The target is dihydroneopterin aldolase from Archaea.

Target sequence: MPTEREAAAFEAGIKLGALYHQFVGSPVSAETAESLEVAMEESISLQPFVRSVSVEIDRQMLGRNVFGYGELAGKMLRAEVEIDRHGARVRARLEYDPQADYPLMSLLD

Starting nanobody, numbered sequentially along the chain: QVQLQESGGGLVQPGGSLRLSCAASGSLSSSTWVGWYRQPPGKQREWVATINPRGLTNYADSVKGRFAISRDNAKNTVYLQMNDLKPEDTAVYYCNAPDEDPESWGQGTQVTVSS

Every structure and every effect on binding described here comes from computer prediction and is at best a reasonable guess, not a measurement.

The first design, Arg54Thr+Asn96Gly, was a predicted loss against the starting nanobody. In CDR2, Arg54 had lain against Glu37, Val38 and Glu41 of a target helix, forming salt bridges with both glutamates and a hydrogen bond to the backbone of the target's Val55. Asn96 in CDR3 only grazed the target's Arg89. The mutant could not be placed reliably on the target, so its contacts are unknown. A short, neutral threonine seems a poor substitute beside two carboxylates, though the glycine may also have loosened CDR3.

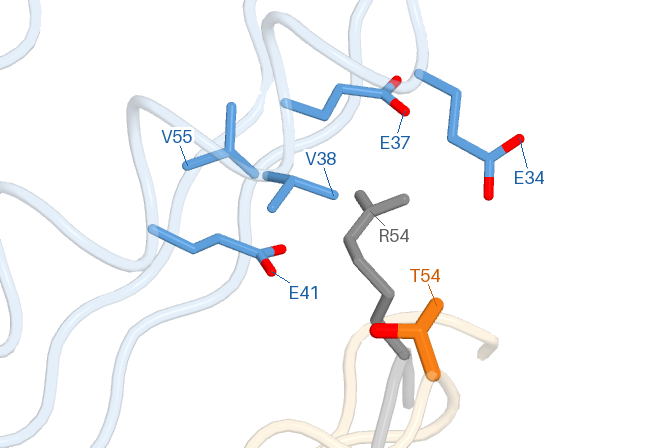
Arg54Thr laid onto the earlier pose near target Glu37, Val38 and Glu41, with the old side chain gray, the new one orange and target residues blue. Throughout, dashed lines are the polar contacts of just the one model drawn; the description keeps to bonds found in a majority of the models.

Thr32Lys+Asn52Gln was predicted to destabilize the complex. Thr32 in CDR1 had touched and hydrogen-bonded to the target's Glu80, while Asn52 in CDR2 linked the target's Glu41 to its Val53 backbone through hydrogen bonds. No dependable binding mode emerged. Glutamine's extra methylene could have pushed the amide out of register, but the two mutations were not separated.

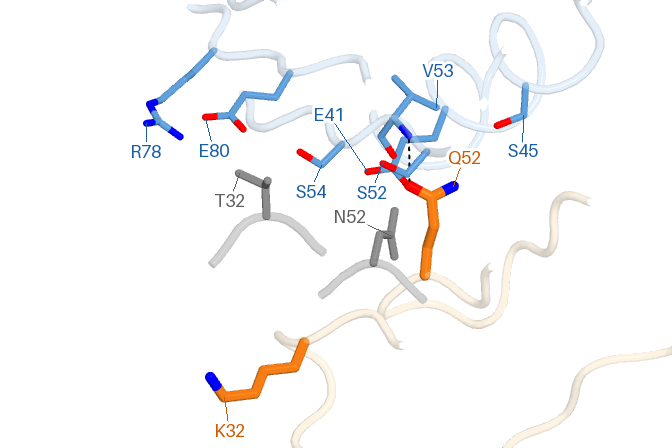
Asn52Gln and Thr32Lys, with target Glu41, Val53 and Glu80.

With Pro98Leu, the modelled interaction got weaker and the pose became uncertain. This CDR3 proline had rested on the target's Arg91 and hydrogen-bonded to it through its own backbone. Leucine has the same carbonyl, so I suspect the ring mattered, either for its compact fit or for holding the loop in shape.

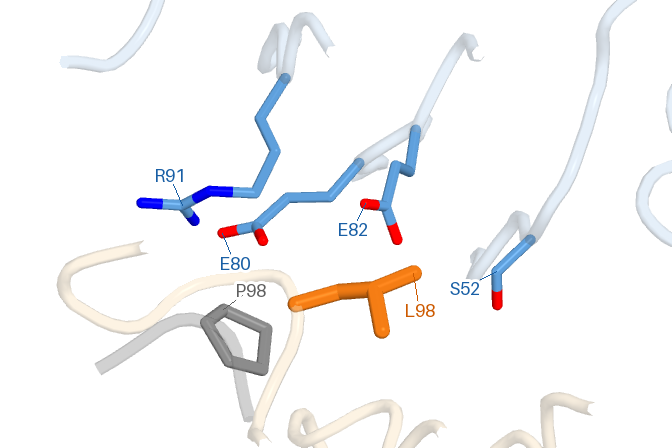
Pro98Leu laid onto the earlier pose, near target Glu82 and Arg91.

Arg54Tyr+Pro98Tyr was expected to reduce affinity. It removed both the charge that paired with the target's Glu37 and Glu41 and the proline that sat on its Arg91. With no trustworthy pose, and the proline already sensitive on its own, this said little about tyrosine at 54.

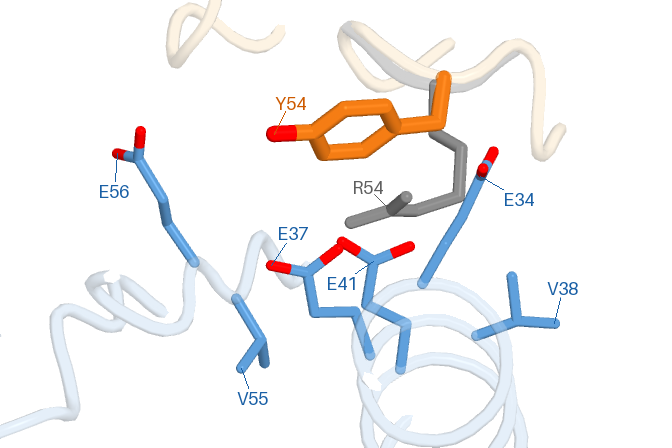
Arg54Tyr laid onto the earlier pose, beside target Glu37, Val38 and Glu41.

Leu56Asp gave a predicted loss. The CDR2 leucine had packed against the target's Glu41, and the mutant found no well-defined position. Aspartate gives up that nonpolar contact and brings a negative charge to an acidic helix, where repulsion is plausible.

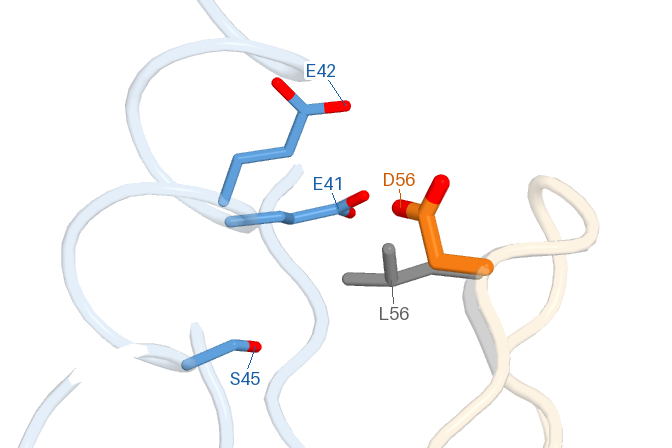
Leu56Asp laid onto the earlier pose, with target Glu41, Glu42 and Ser45.

The modelled interaction also weakened with Thr50Leu+Leu56Val. Thr50 in CDR2 had hydrogen-bonded to the backbone of the target's Arg51 and nestled against its Ser52. Leucine's side chain cannot make that bond, and valine at 56 may be too short to reach the target's Glu41. The docking was unresolved, and either mutation could have been responsible.

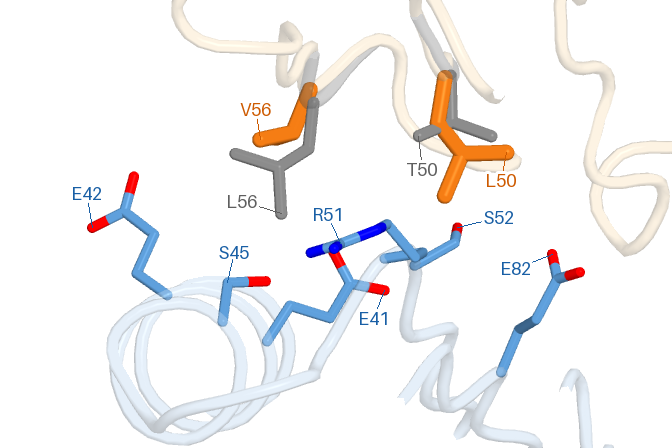
Leu56Val and Thr50Leu laid onto the earlier pose, with target Glu41, Arg51 and Ser52.

Leu56Phe was predicted to destabilize the complex, again without a reliable pose. Phenylalanine is hydrophobic too, so greasiness alone did not seem to be enough. Together with the aspartate result, this suggests that leucine's size and branched shape suit the spot over the target's Glu41.

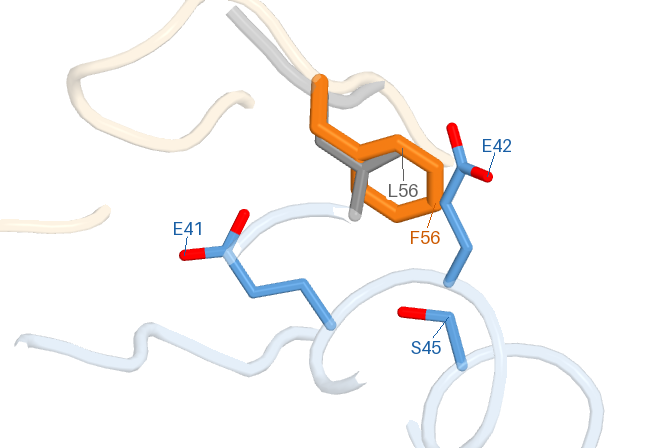
Leu56Phe laid onto the earlier pose, with target Glu41, Glu42 and Ser45.

For Arg54Asn+Pro98Asn, affinity was expected to fall. Asparagine can hydrogen-bond, but it has neither arginine's reach and charge toward the target's glutamates nor proline's rigidity beside the target's Arg91. The structure was too uncertain to show which mattered more.

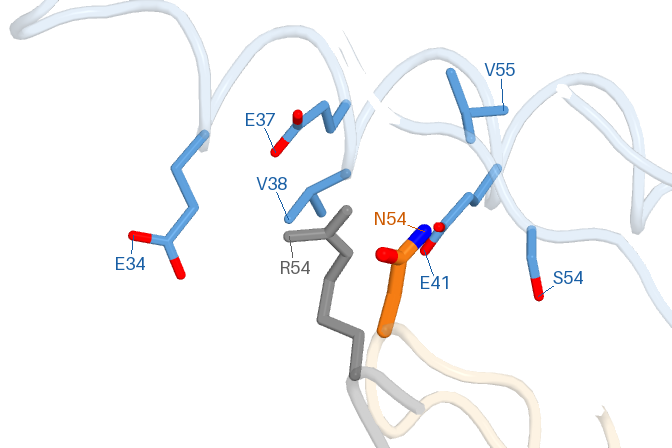
Arg54Asn laid onto the earlier pose, near target Glu37, Glu41 and Val55.

Thr50Asn came out as a predicted loss, leaving the starting nanobody as the current lead. Its placement was unclear even though the side chain stayed polar. Since the design with leucine here also fared worse, the target's strand at Arg51 and Ser52 may prefer threonine's particular combination of a small branched shape and a hydroxyl.

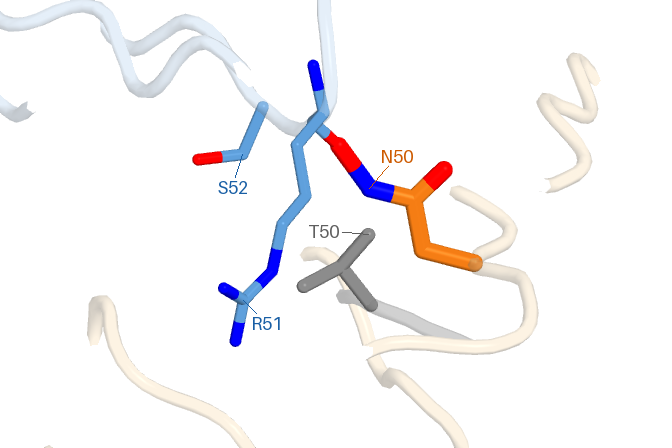
Thr50Asn, with target Arg51 and Ser52.

Pro102Asp was a predicted gain and became the current lead. The CDR3 proline had only brushed the target's Arg89 and Asp109, whereas Asp102 made a backbone hydrogen bond to the target's Arg91. Its neighbors joined in: Glu100 formed backbone hydrogen bonds with the target's Arg91 and Arg93, and Asp101 formed a salt bridge with Arg93. Asp102 made no salt bridge itself. My reading is that removing the ring freed a backbone NH and let this acidic loop settle along the arginine-rich strand, perhaps helped by the extra negative charge.

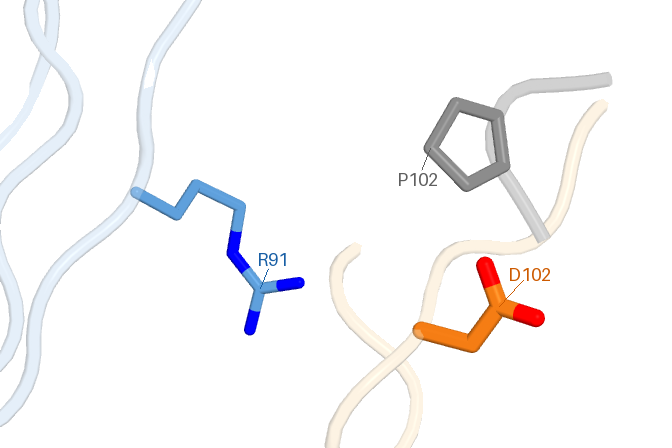
Pro102Asp beside target Arg91, with the old binder laid onto the new pose.

On that background, Ser31Arg+Arg54Tyr produced a large predicted loss. Ser31 in CDR1 had no consistent contact to give up, but Arg54 had carried the salt bridges to the target's Glu37 and Glu41. No convincing pose remained. Losing those bridges is an obvious suspect, although a bulky arginine at 31 could have caused trouble of its own.

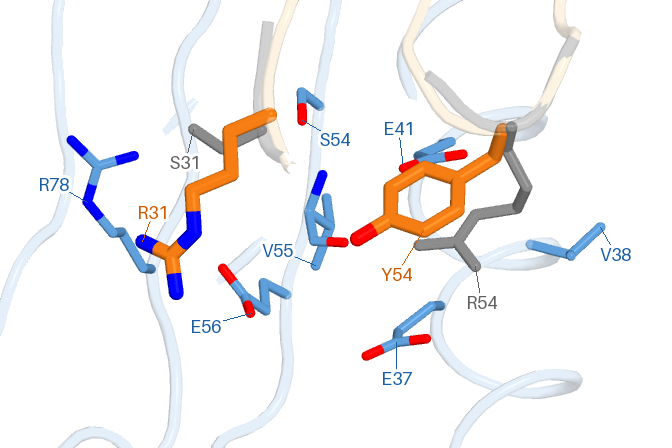
Arg54Tyr and Ser31Arg laid onto the earlier pose, with target Glu37, Glu41, Glu56 and Arg78.

Pro53Lys+Arg54Lys was predicted to stabilize the complex, and both mutations were carried forward with Asp102. Pro53 in CDR2 had scarcely reached the target's Ser54, while Lys53 formed a salt bridge with the target's Glu56. Lys54 kept both of arginine's salt bridges and the bond to the target's Val55 backbone, but no longer packed on Val38. Elsewhere, the binder's Thr50 gained packing on the target's Ser52, and its Trp33 lost a hydrogen bond to Glu82 and contact with Arg91. The added charge pair is an appealing explanation, but neither lysine was tested alone.

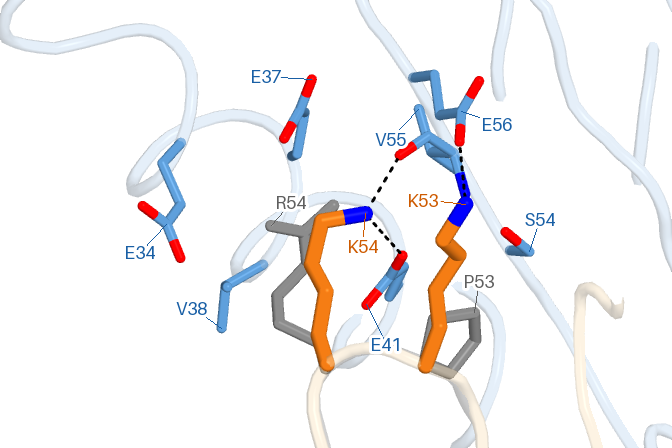
Arg54Lys and Pro53Lys, with target Glu37, Glu41, Val55 and Glu56.

With Thr32Ala+Lys54Tyr, the modelled interaction got much weaker. Thr32 had been touching the target's Ser54 and hydrogen-bonding to its Glu80, and Lys54 had paired with the two helix glutamates. Neither replacement could reproduce all of that, and the pose was indeterminate. Tyrosine at 54 had now appeared in three unfavorable designs, always alongside another mutation.

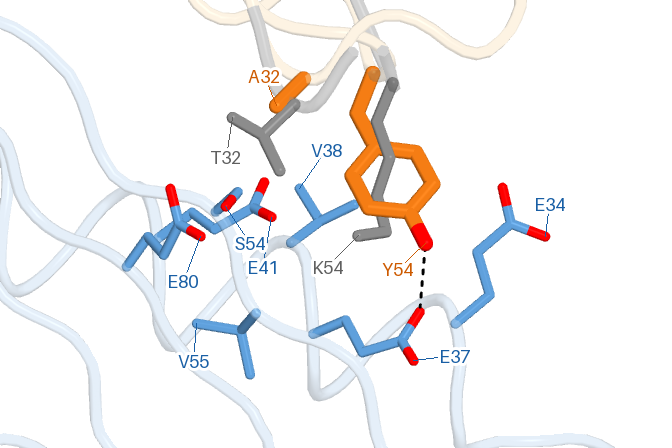
Lys54Tyr and Thr32Ala, with target Glu37, Glu41, Ser54 and Glu80.

Thr32Ala+Lys54His was expected to enhance affinity and took over as the current lead. Ala32 lost the bond to the target's Glu80 and kept only a faint contact with its Ser54. His54 traded the salt bridges for hydrogen bonds to the target's Glu37 and Glu41 and gave up the Val55 bond, but it packed more broadly, against Glu34, Glu37, Val38 and Glu41. The binder's Leu56 also gained contact with the target's Glu42.

This design differed from the previous one only at 54, so histidine was clearly preferred to tyrosine there. Its smaller ring, with two nitrogens, probably fits between the glutamates in a way the phenol cannot. Whether Ala32 helped or was merely tolerated remained unknown.

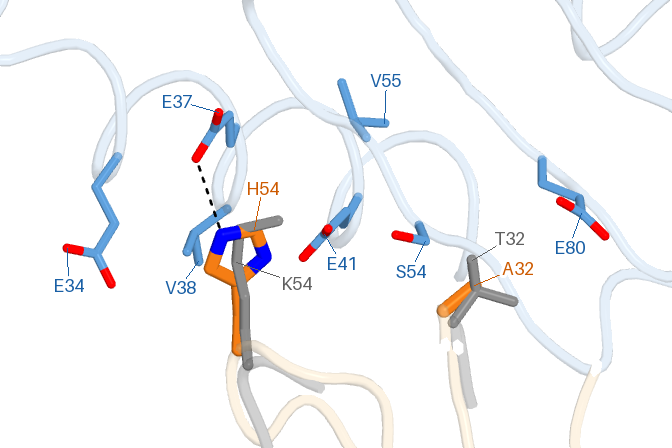
Lys54His and Thr32Ala, with target Glu34, Glu37, Val38, Glu41 and Glu80.

His54Arg, which restored the original residue, was a predicted loss. Arginine recovered the salt bridges to the target's Glu37 and Glu41 and the bond to its Val55 backbone, but lacked histidine's packing on Glu34 and Val38. This single mutation suggests that a close fit along the helix was worth more than a full positive charge. His54 stayed.

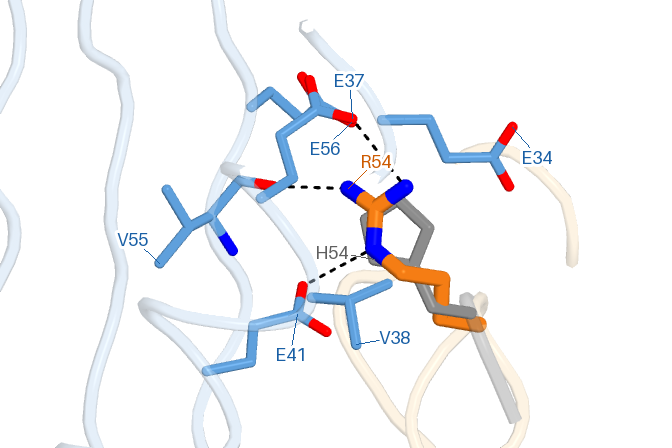
His54Arg, with target Glu34, Glu37, Val38, Glu41 and Val55.

Trp33Leu+Glu100Tyr was predicted to destabilize the complex severely. Trp33 in CDR1 had covered two target strands, spanning Ser52, Val53, Ser54, Glu80, Val81 and Glu82, whereas leucine reached only Ser52. Tyr100 made no lasting contact where Glu100 had formed a backbone hydrogen bond to the target's Arg93. The binder's Tyr37 also lost its hydrogen bonds to Glu82 and Arg89, and Thr50 lost its bond to the target's Ser52. New contacts from the binder's Asn58 to Ser45 and Arg51 did not make up the difference. Such scattered changes suggest that the interface shifted, though the blame cannot be divided between the two mutations.

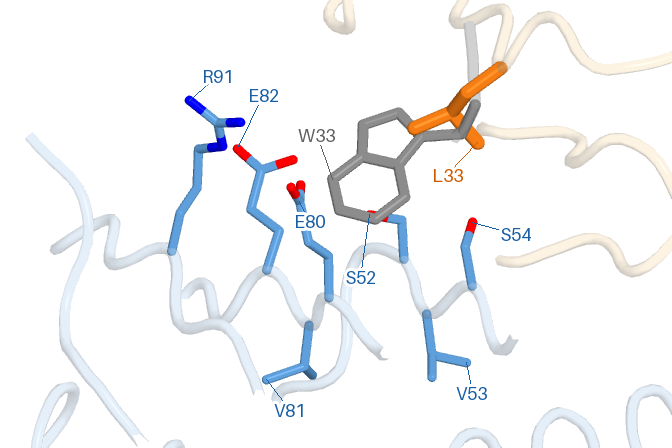
Trp33Leu, with target Ser52, Val53, Ser54, Glu80, Val81 and Glu82.

The best design overall was therefore Thr32Ala+Pro53Lys+Arg54His+Pro102Asp, a large predicted gain over the start with a confidently modelled interface.

Final sequence: QVQLQESGGGLVQPGGSLRLSCAASGSLSSSAWVGWYRQPPGKQREWVATINKHGLTNYADSVKGRFAISRDNAKNTVYLQMNDLKPEDTAVYYCNAPDEDDESWGQGTQVTVSS

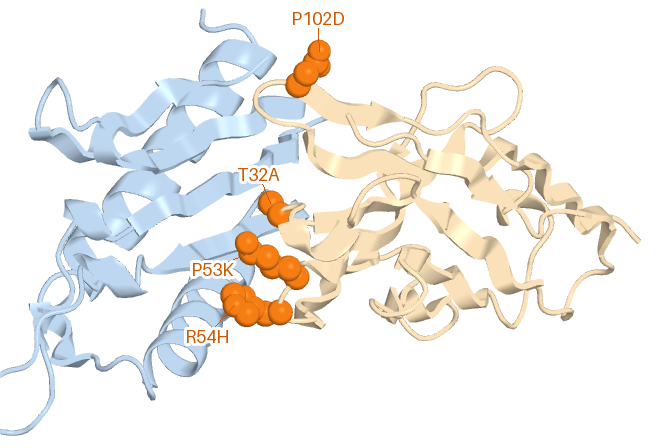
The final complex, with the target pale blue, the binder pale orange and the side chains that differ from the start shown as orange spheres.

For this target, the predictions favor a CDR2 shaped to the acidic helix. That means histidine at binder position 54 against Glu34, Glu37, Val38 and Glu41, leucine at 56 over Glu41 and Glu42, and asparagine at 52 linking Glu41 to the Val53 backbone. Lysine at 53 supplies a partner for the target's Glu56.

Across the strands, they favor a broad tryptophan at 33 and a small, hydroxyl-bearing threonine at 50. The binder's Tyr37 bonds to Glu82 and Arg89, Trp47 rests on Arg51, and Asn58 bonds to the backbone of Val50 and Arg51, although none of these three was varied. In CDR3, the preferred pattern keeps Pro98, drops the proline at 102, and presents an acidic run from Glu100 to Glu103. Positions 100 and 102 bond through their backbones to the target's Arg93 and Arg91, while Asp101 and Glu103 form salt bridges with Arg93 and Arg89.

The predictions argue against tyrosine at 54, aspartate or phenylalanine at 56, asparagine at 50 and leucine at 98. With less certainty, because they were tested only in pairs, they also discourage shrinking Trp33, replacing Glu100 with tyrosine, lengthening Asn52, or putting threonine or asparagine at 54.